# Editing a nanobody against thiamine-phosphate synthase

The target, a bacterial thiamine-phosphate synthase: MSLHPFPYQLYLVISEADCMGRNFVKVAEQAILGGVDVIQLREKNSSTDSFLTKALQLIELTEKYSIPLIINDHVEVAEKINAAGIHVGNSDAAPTYLRQQTHLSKKIIGYSIEYLSQLDNEQTAVSDYLGISPVFSTDTKTDTVTEWGLEGIKTIRQLTDKPLVAIGHIHSGNAKEVINAGADCIAVVSAICGAPDPQKAAYQLKNEILK

The starting nanobody: EVQLLESGGGLVQAGDSLRLSCAASGRTSSITIMGWFRQAPGKEREFVAAINWFPERSYYADSVKGRFTISRDNAKNTVYLQMNSLKPEDTAIYYCAAKTPSERLPISSPASWSYWGQGTQVTVSS

The predicted pose of the binder on its target:
Amino acid sequence: MSLHPFPYQLYLVISEADCMGRNFVKVAEQAILGGVDVIQLREKNSSTDSFLTKALQLIELTEKYSIPLIINDHVEVAEKINAAGIHVGNSDAAPTYLRQQTHLSKKIIGYSIEYLSQLDNEQTAVSDYLGISPVFSTDTKTDTVTEWGLEGIKTIRQLTDKPLVAIGHIHSGNAKEVINAGADCIAVVSAICGAPDPQKAAYQLKNEILK
Amino acid sequence: EVQLLESGGGLVQAGDSLRLSCAASGRTSSITIMGWFRQAPGKEREFVAAINWFPERSYYADSVKGRFTISRDNAKNTVYLQMNSLKPEDTAIYYCAAKTPSERLPISSPASWSYWGQGTQVTVSS
């Protein structure tokens, strides 16, 4: 059962490495000022202590602007910093398990969808939003990962009323089409984190989404 | 248009408790955060506490942390400020405020808040 509405349109997924040597907290602040509604910290190769340190820096910023901070995968970190929520995939802690944890049971839970059959499972039922990834991918690297595309989003939308967060090579040039296909929220990494001016990039992307 | 109506102010002694209420009416569907500011004579309006509706999350100024608690009642579009262990320096006019998601300023900045009540006086005697 969903516990929260998910009324966000632009979702930043950030790691320190994605910021191209710039201060990632400053990049995140620029993104907020440009129109980002929610931020996820996602670090693939960080120790728990390193991840916690980065999470503590970001939570200070997101608290300042009252923007939700979502922690990717790391249950212990999400609990320790009192994050607004957590995002998990199929190889991570299950959404049903997270609803049983005292410190996370009432938080935002996001759940990645890799297969249509997941839409009927109990994990989806207790999640607040679904992550749809990748929407677009490079042709040279698609060996086992399914690209959803615009038609995949349309199919998912017909099968669920859950909030849909679309991610995967989305930028200002294609974001509107992704929304028109049925996504509620657009998530990006490099379109903002890698941009010369993250505030302007967020602003432009937000405008395309709201057209 | 959103209207905010405060109640619960008054005169109390140091160490006492007081509970403020703020009822929101009108087009409240765009409101994502409600909170409280206060203004003592001769001072600037300062942030006290706020509560986000979705996800539910509370924010406090350092000067009130541990003594004040903000909460809400969704059924009545009402927020409450429970003020415990009151001190003479808590004497001020307390203003209810509401914020929409379009404001990209720190929550401690009065400029980030779209709607304001008329205020209720809290006086704490020593």

The site centres on target Glu63, Lys64, Tyr65 and Ser66, where a helix runs into a loop. The nanobody's CDR2 lies against Glu63 and Ser66 and reaches target Pro5, Tyr8, Asn82 and Ile108. CDR3 covers Lys64 and Tyr65 and extends to target Gly35 and Asp37. Numbering is sequential along each chain, with no antibody scheme.

Every structure and binding outcome here comes from computation rather than experiment.

## 1. R104M and P106G

In CDR3, Arg104 hydrogen-bonds to the backbone of target Gly35 and forms a salt bridge with Asp37, while binder Pro106 rests against target Lys64 and Tyr65. The short version for this pair: likely much worse binding.

The variant has no reliable placement on the target. Losing the arginine's polar contacts and loosening the loop with glycine could both contribute.

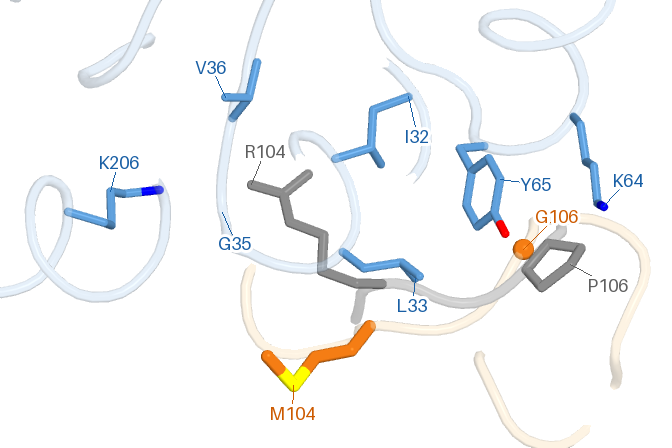
R104M and P106G overlaid on the earlier pose near target Gly35, Lys64 and Tyr65, with old side chains gray, new ones orange and target residues blue. These views use one predicted model apiece and draw its polar contacts as dashes; the text goes by what most predictions agree on, which may be fewer bonds.

## 2. P55M and I107L

Pro55 in CDR2 contacts target Ile108, and Ile107 in CDR3 shares a backbone hydrogen bond with target Lys64. Introduce these edits and what you get is a steep decline in predicted binding.

No convincing complex emerges. Leucine can in principle make the same backbone bond, which casts suspicion on losing the proline ring, but the pair does not separate the effects.

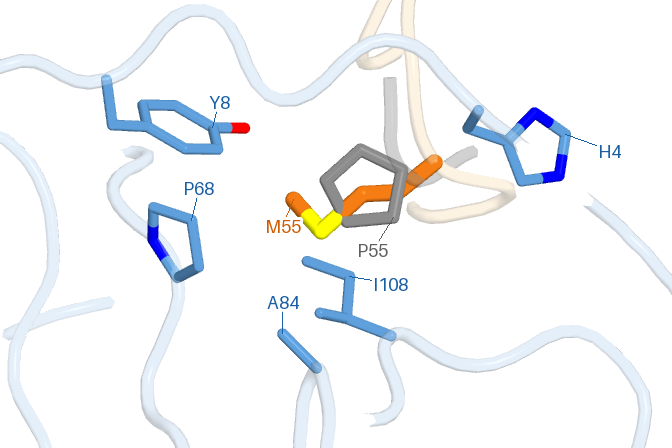
P55M beside target Tyr8, Ala84 and Ile108.

## 3. I33V and R57S

Ile33 in CDR1 only grazes target Ser66. Arg57 in CDR2 forms a salt bridge with target Glu63 and hydrogen-bonds to the Asn82 backbone, close to the positive Lys107. Relative to the running best, the pair is predicted to strongly disfavor complex formation.

The binding geometry becomes uncertain. Serine is probably too short to replace the arginine's contacts, though the smaller valine may also disturb the nanobody's own packing.

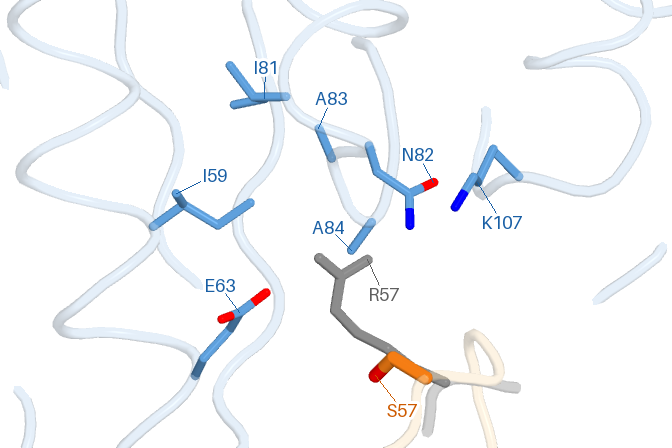
R57S near target Glu63, Asn82 and Lys107.

## 4. F54Y

Phe54 in CDR2 leans on target Pro5, and its backbone hydrogen-bonds to Tyr8. The predicted outcome is essentially no change in affinity, so the starting design stays.

Tyrosine keeps both interactions. The ring apparently does the same job, and the added hydroxyl finds no partner.

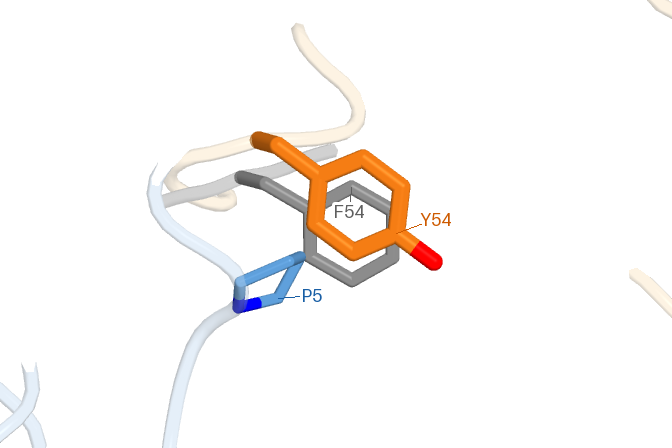
F54Y next to target Pro5.

## 5. L105N

Leu105 in CDR3 makes only glancing contact with target Tyr65. The L105N variant is expected to associate about as readily as the running best, and is not kept.

Asparagine brushes Tyr65 just as lightly. Since a polar side chain can replace a greasy one, this one probably contributes little to the interface.

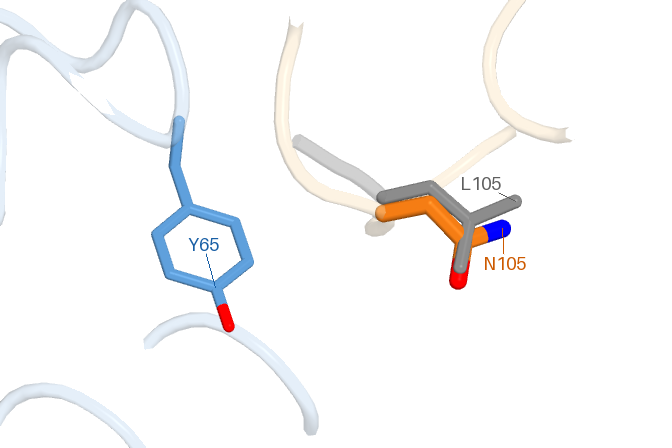
L105N next to target Tyr65.

## 6. L105R and I107V

These edits change binder Leu105, at the edge of target Tyr65, and binder Ile107, whose backbone bonds to target Lys64. In short, binding is likely far worse.

The nanobody cannot be placed with confidence. An added positive charge near Lys64 could be unwelcome, or valine could support the loop less well.

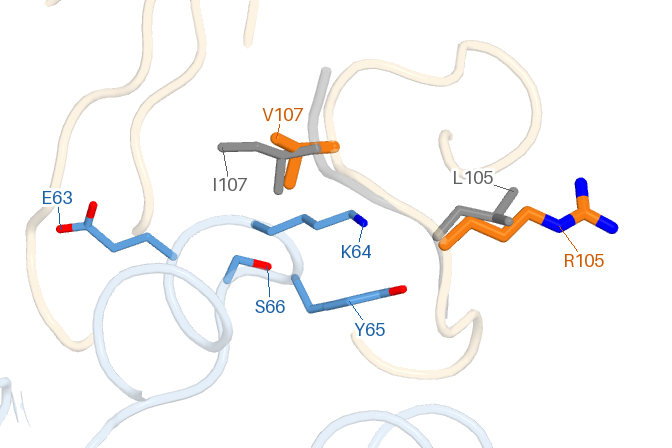
L105R and I107V along target Glu63, Lys64, Tyr65 and Ser66.

## 7. K99I and L105M

Both CDR3 residues are peripheral: Lys99 skims target Ser66, and Leu105 skims target Tyr65. Make these edits and you get a sharp fall in computed binding.

There is no dependable pose, and such slight contacts do not explain the loss. Lys99, at the base of CDR3, might help shape the loop.

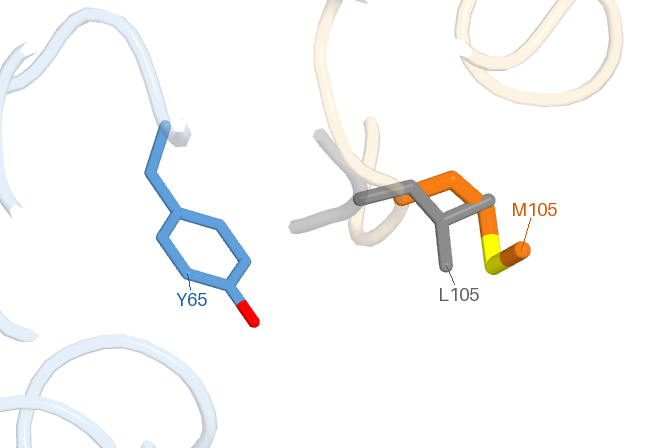
L105M overlaid on the earlier pose beside target Tyr65.

## 8. R57K and Y59P

Binder Arg57 pairs with target Glu63, and its CDR2 neighbour Tyr59 lies across target Glu63 and Ser66. Compared with the running best, these edits seem to weigh heavily against the modelled complex.

No trustworthy arrangement is found. Lysine keeps the charge but changes the hydrogen-bonding geometry, while proline removes both an aromatic ring and a backbone NH. Either could hurt.

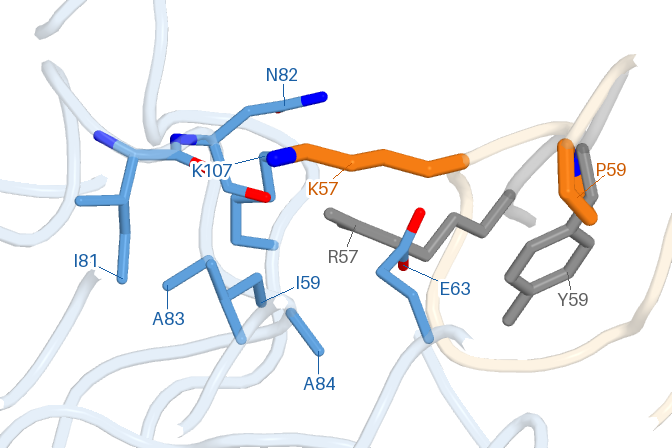
R57K and Y59P overlaid on the earlier pose near target Glu63, Asn82 and Lys107.

## 9. E56D and R57M

Glu56 in CDR2 has no persistent target contact. Binder Arg57 has its salt bridge to target Glu63 and its bond to Asn82, but sits near the like-charged Lys107. The prediction is a gain of affinity, and this variant becomes the running best.

Asp56 now lies against target Lys106, and its backbone hydrogen-bonds to both Lys106 and Lys107. Met57 meets target Ala84. Binder Phe54 loses its bond to target Tyr8 but gains contact with Lys107, Ile108 and Asp128. Removing a positive charge plausibly lets CDR2 settle against the lysines, though neither edit can be credited alone.

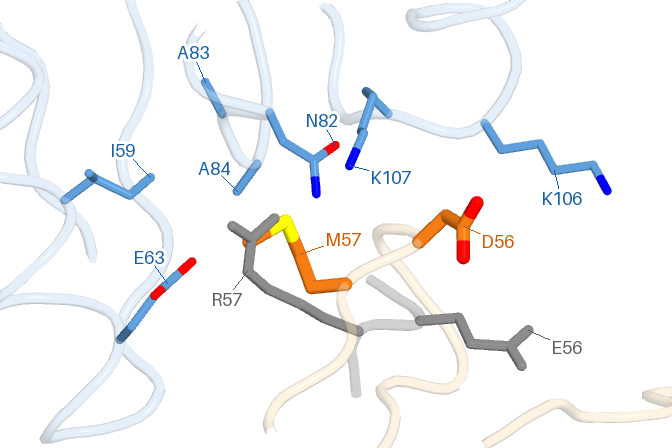
E56D and R57M among target Glu63, Ala84, Lys106 and Lys107.

## 10. F54W

Binder Phe54 now touches target His4, Pro5, Lys107, Ile108 and Asp128. The F54W variant is predicted to associate more readily than the running best, and replaces it.

Tryptophan contacts target His4, Lys106, Lys107 and Asp128, and hydrogen-bonds to Asp128. The indole probably suits this spot because it offers a broad face to the lysine chains and an NH to the carboxylate.

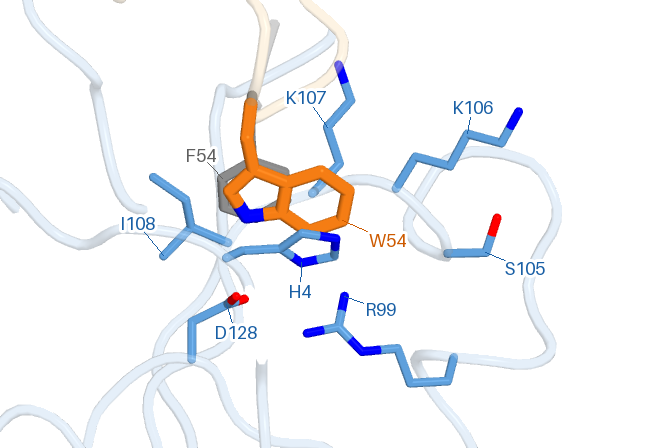
F54W among target His4, Lys106, Lys107 and Asp128.

## 11. M57Y

Binder Met57 rests against target Asn82 and Ala84. The short version for M57Y: likely no real change in binding, so methionine stays.

Tyrosine spans target Glu63, Asn82, Ala83 and Ala84 and hydrogen-bonds to Glu63. The cost of stripping water from these polar groups may offset the added contact.

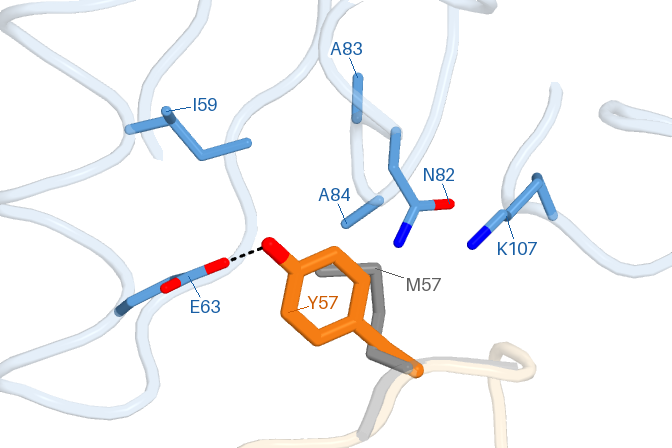
M57Y beside target Glu63, Asn82, Ala83 and Ala84.

## 12. D56W and R104L

Binder Asp56 holds target Lys106 and Lys107 through its backbone, while binder Arg104 touches target Gly35, near Lys206. Introduce this pair and the result is a large decline in expected binding.

Trp56 keeps only the bond to Lys107, and Leu104 merely grazes target Tyr65. Binder Trp54 gains contact with target Pro5 and Ile108 but loses its bond to Asp128, and binder Pro55 and Ile107 also shed contacts. Both loops appear less well seated, so either edit could be responsible.

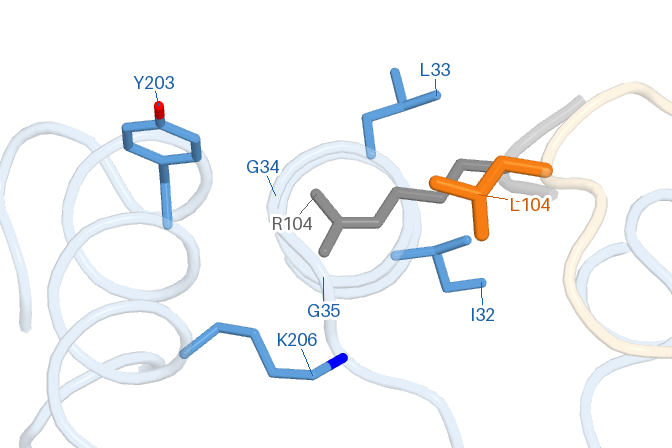
R104L near target Leu33, Gly34, Gly35 and Lys206.

## 13. M57Y and E103D

Binder Met57 contacts target Asn82 and Ala84, whereas Glu103 in CDR3 has no lasting partner on the target. Relative to the running best, the pair is predicted to favor complex formation, and both edits carry forward.

Tyr57 makes the same contacts as in variant 11, Asp103 still has no steady contact, and binder Arg104 picks up target Gly34. Since M57Y alone is neutral, E103D seems to make the difference, at least alongside tyrosine. It may act indirectly by adjusting CDR3.

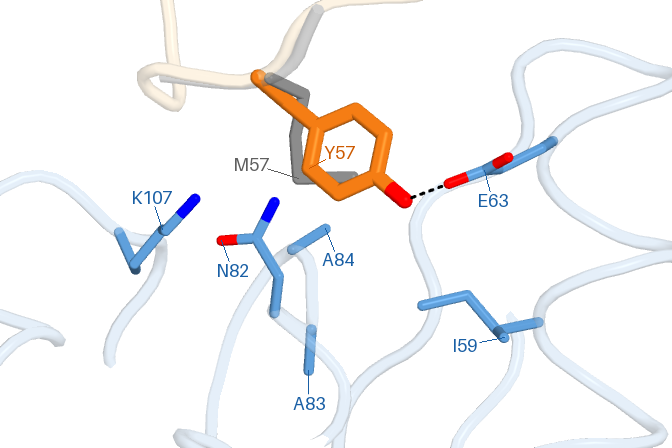
M57Y with target Glu63, Asn82, Ala83 and Ala84.

## 14. D56Q and P106W

Binder Asp56 sits against target Lys106, with backbone bonds to it and Lys107, and binder Pro106 fits against target Lys64 and Tyr65. The predicted outcome is a large loss of affinity.

No well-defined complex remains. Tryptophan may be too bulky for the proline's place, and glutamine gives up a negative charge beside the lysines.

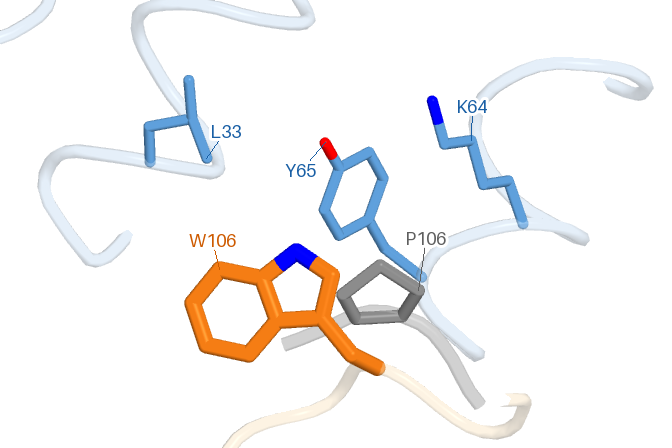
P106W overlaid on the earlier pose near target Leu33, Lys64 and Tyr65.

## 15. Y57E

Binder Tyr57 hydrogen-bonds to target Glu63 and covers Asn82 through Ala84. The Y57E variant is expected to associate far less readily than the running best.

Its position on the target is unresolved. Glutamate would bring a negative charge near Glu63 and remove the ring's packing surface, a likely reason it fails where arginine, methionine and tyrosine are accommodated.

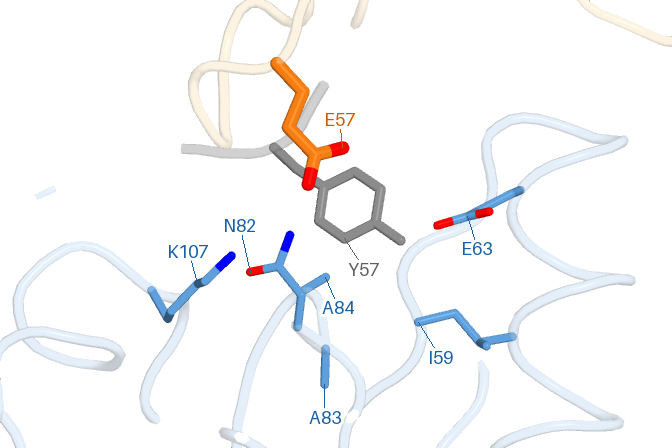
Y57E near target Glu63, Asn82 and Ala84.

## 16. P55V

Binder Pro55 nestles among target Ala84, Lys107 and Ile108. In brief, P55V likely means much worse binding.

Valine retains only Ile108. Binder Trp54 loses its packing against target His4, Lys106 and Lys107, though it gains a backbone bond to His4. Binder Arg104 regains its bonds to target Gly35 and Asp37, without making up the loss. Proline probably holds the turn that presents Trp54, which would also fit variant 2.

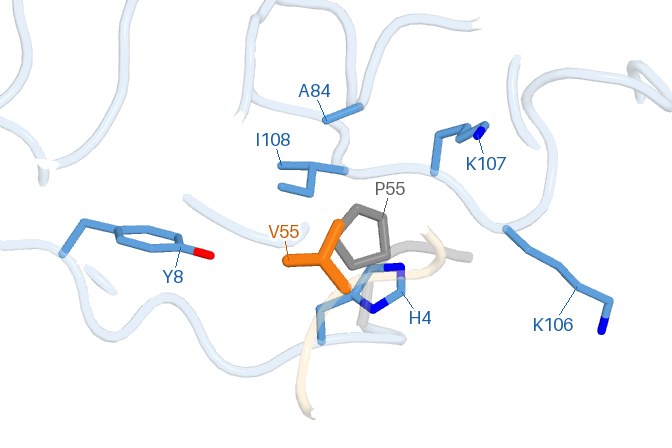
P55V among target Ala84, Lys107 and Ile108.

## 17. Y59H

Binder Tyr59 lies across target Glu63 and Ser66. Put in histidine and what you get is a large drop in predicted binding.

His59 keeps Glu63 but no longer reaches Ser66. The smaller, more polar ring probably covers this surface less well.

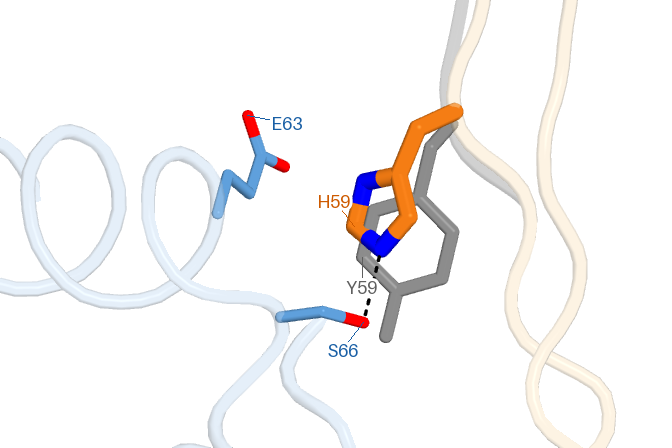
Y59H beside target Glu63 and Ser66.

## What this target wants

The best design overall is variant 13, which carries F54W, E56D, R57Y and E103D and is predicted to bind far better than the start, with a confidently modelled interface.

Its sequence: EVQLLESGGGLVQAGDSLRLSCAASGRTSSITIMGWFRQAPGKEREFVAAINWWPDYSYYADSVKGRFTISRDNAKNTVYLQMNSLKPEDTAIYYCAAKTPSDRLPISSPASWSYWGQGTQVTVSS

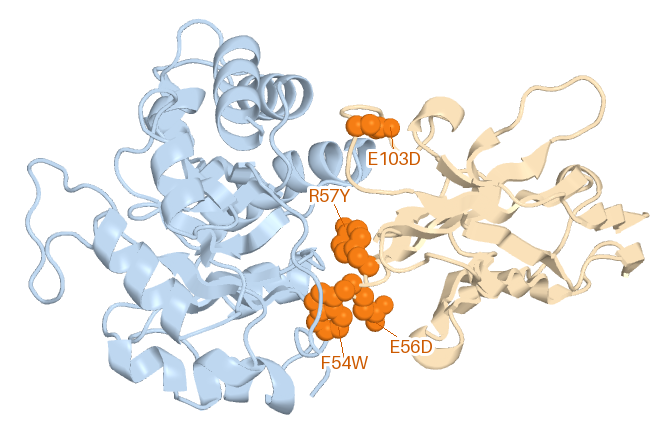
The final complex, with the target pale blue, the binder pale orange and the F54W, E56D, R57Y and E103D side chains as orange spheres.

The predictions favor a CDR2 seated against target Lys106, Lys107 and Ile108. On the binder, that means tryptophan at 54 to bond with target Asp128, proline at 55, and aspartate at 56, whose benefit is seen only together with R57M. Position 57 suits a large uncharged side chain, methionine or tyrosine, and 59 prefers tyrosine to histidine.

In CDR3, they favor keeping Arg104 against target Leu33 through Gly35, and Pro106 and Ile107 along target Lys64 through Ser66, although that evidence comes entirely from paired edits. Binder Asp103 appears to help indirectly, and position 105 tolerates asparagine.

The clearest things to avoid are glutamate at 57, replacing Pro55 and shrinking the ring at 59. Salt bridges alone are a poor guide here: the best design does without those of the starting nanobody, and its predicted interface rests on close packing and hydrogen bonds.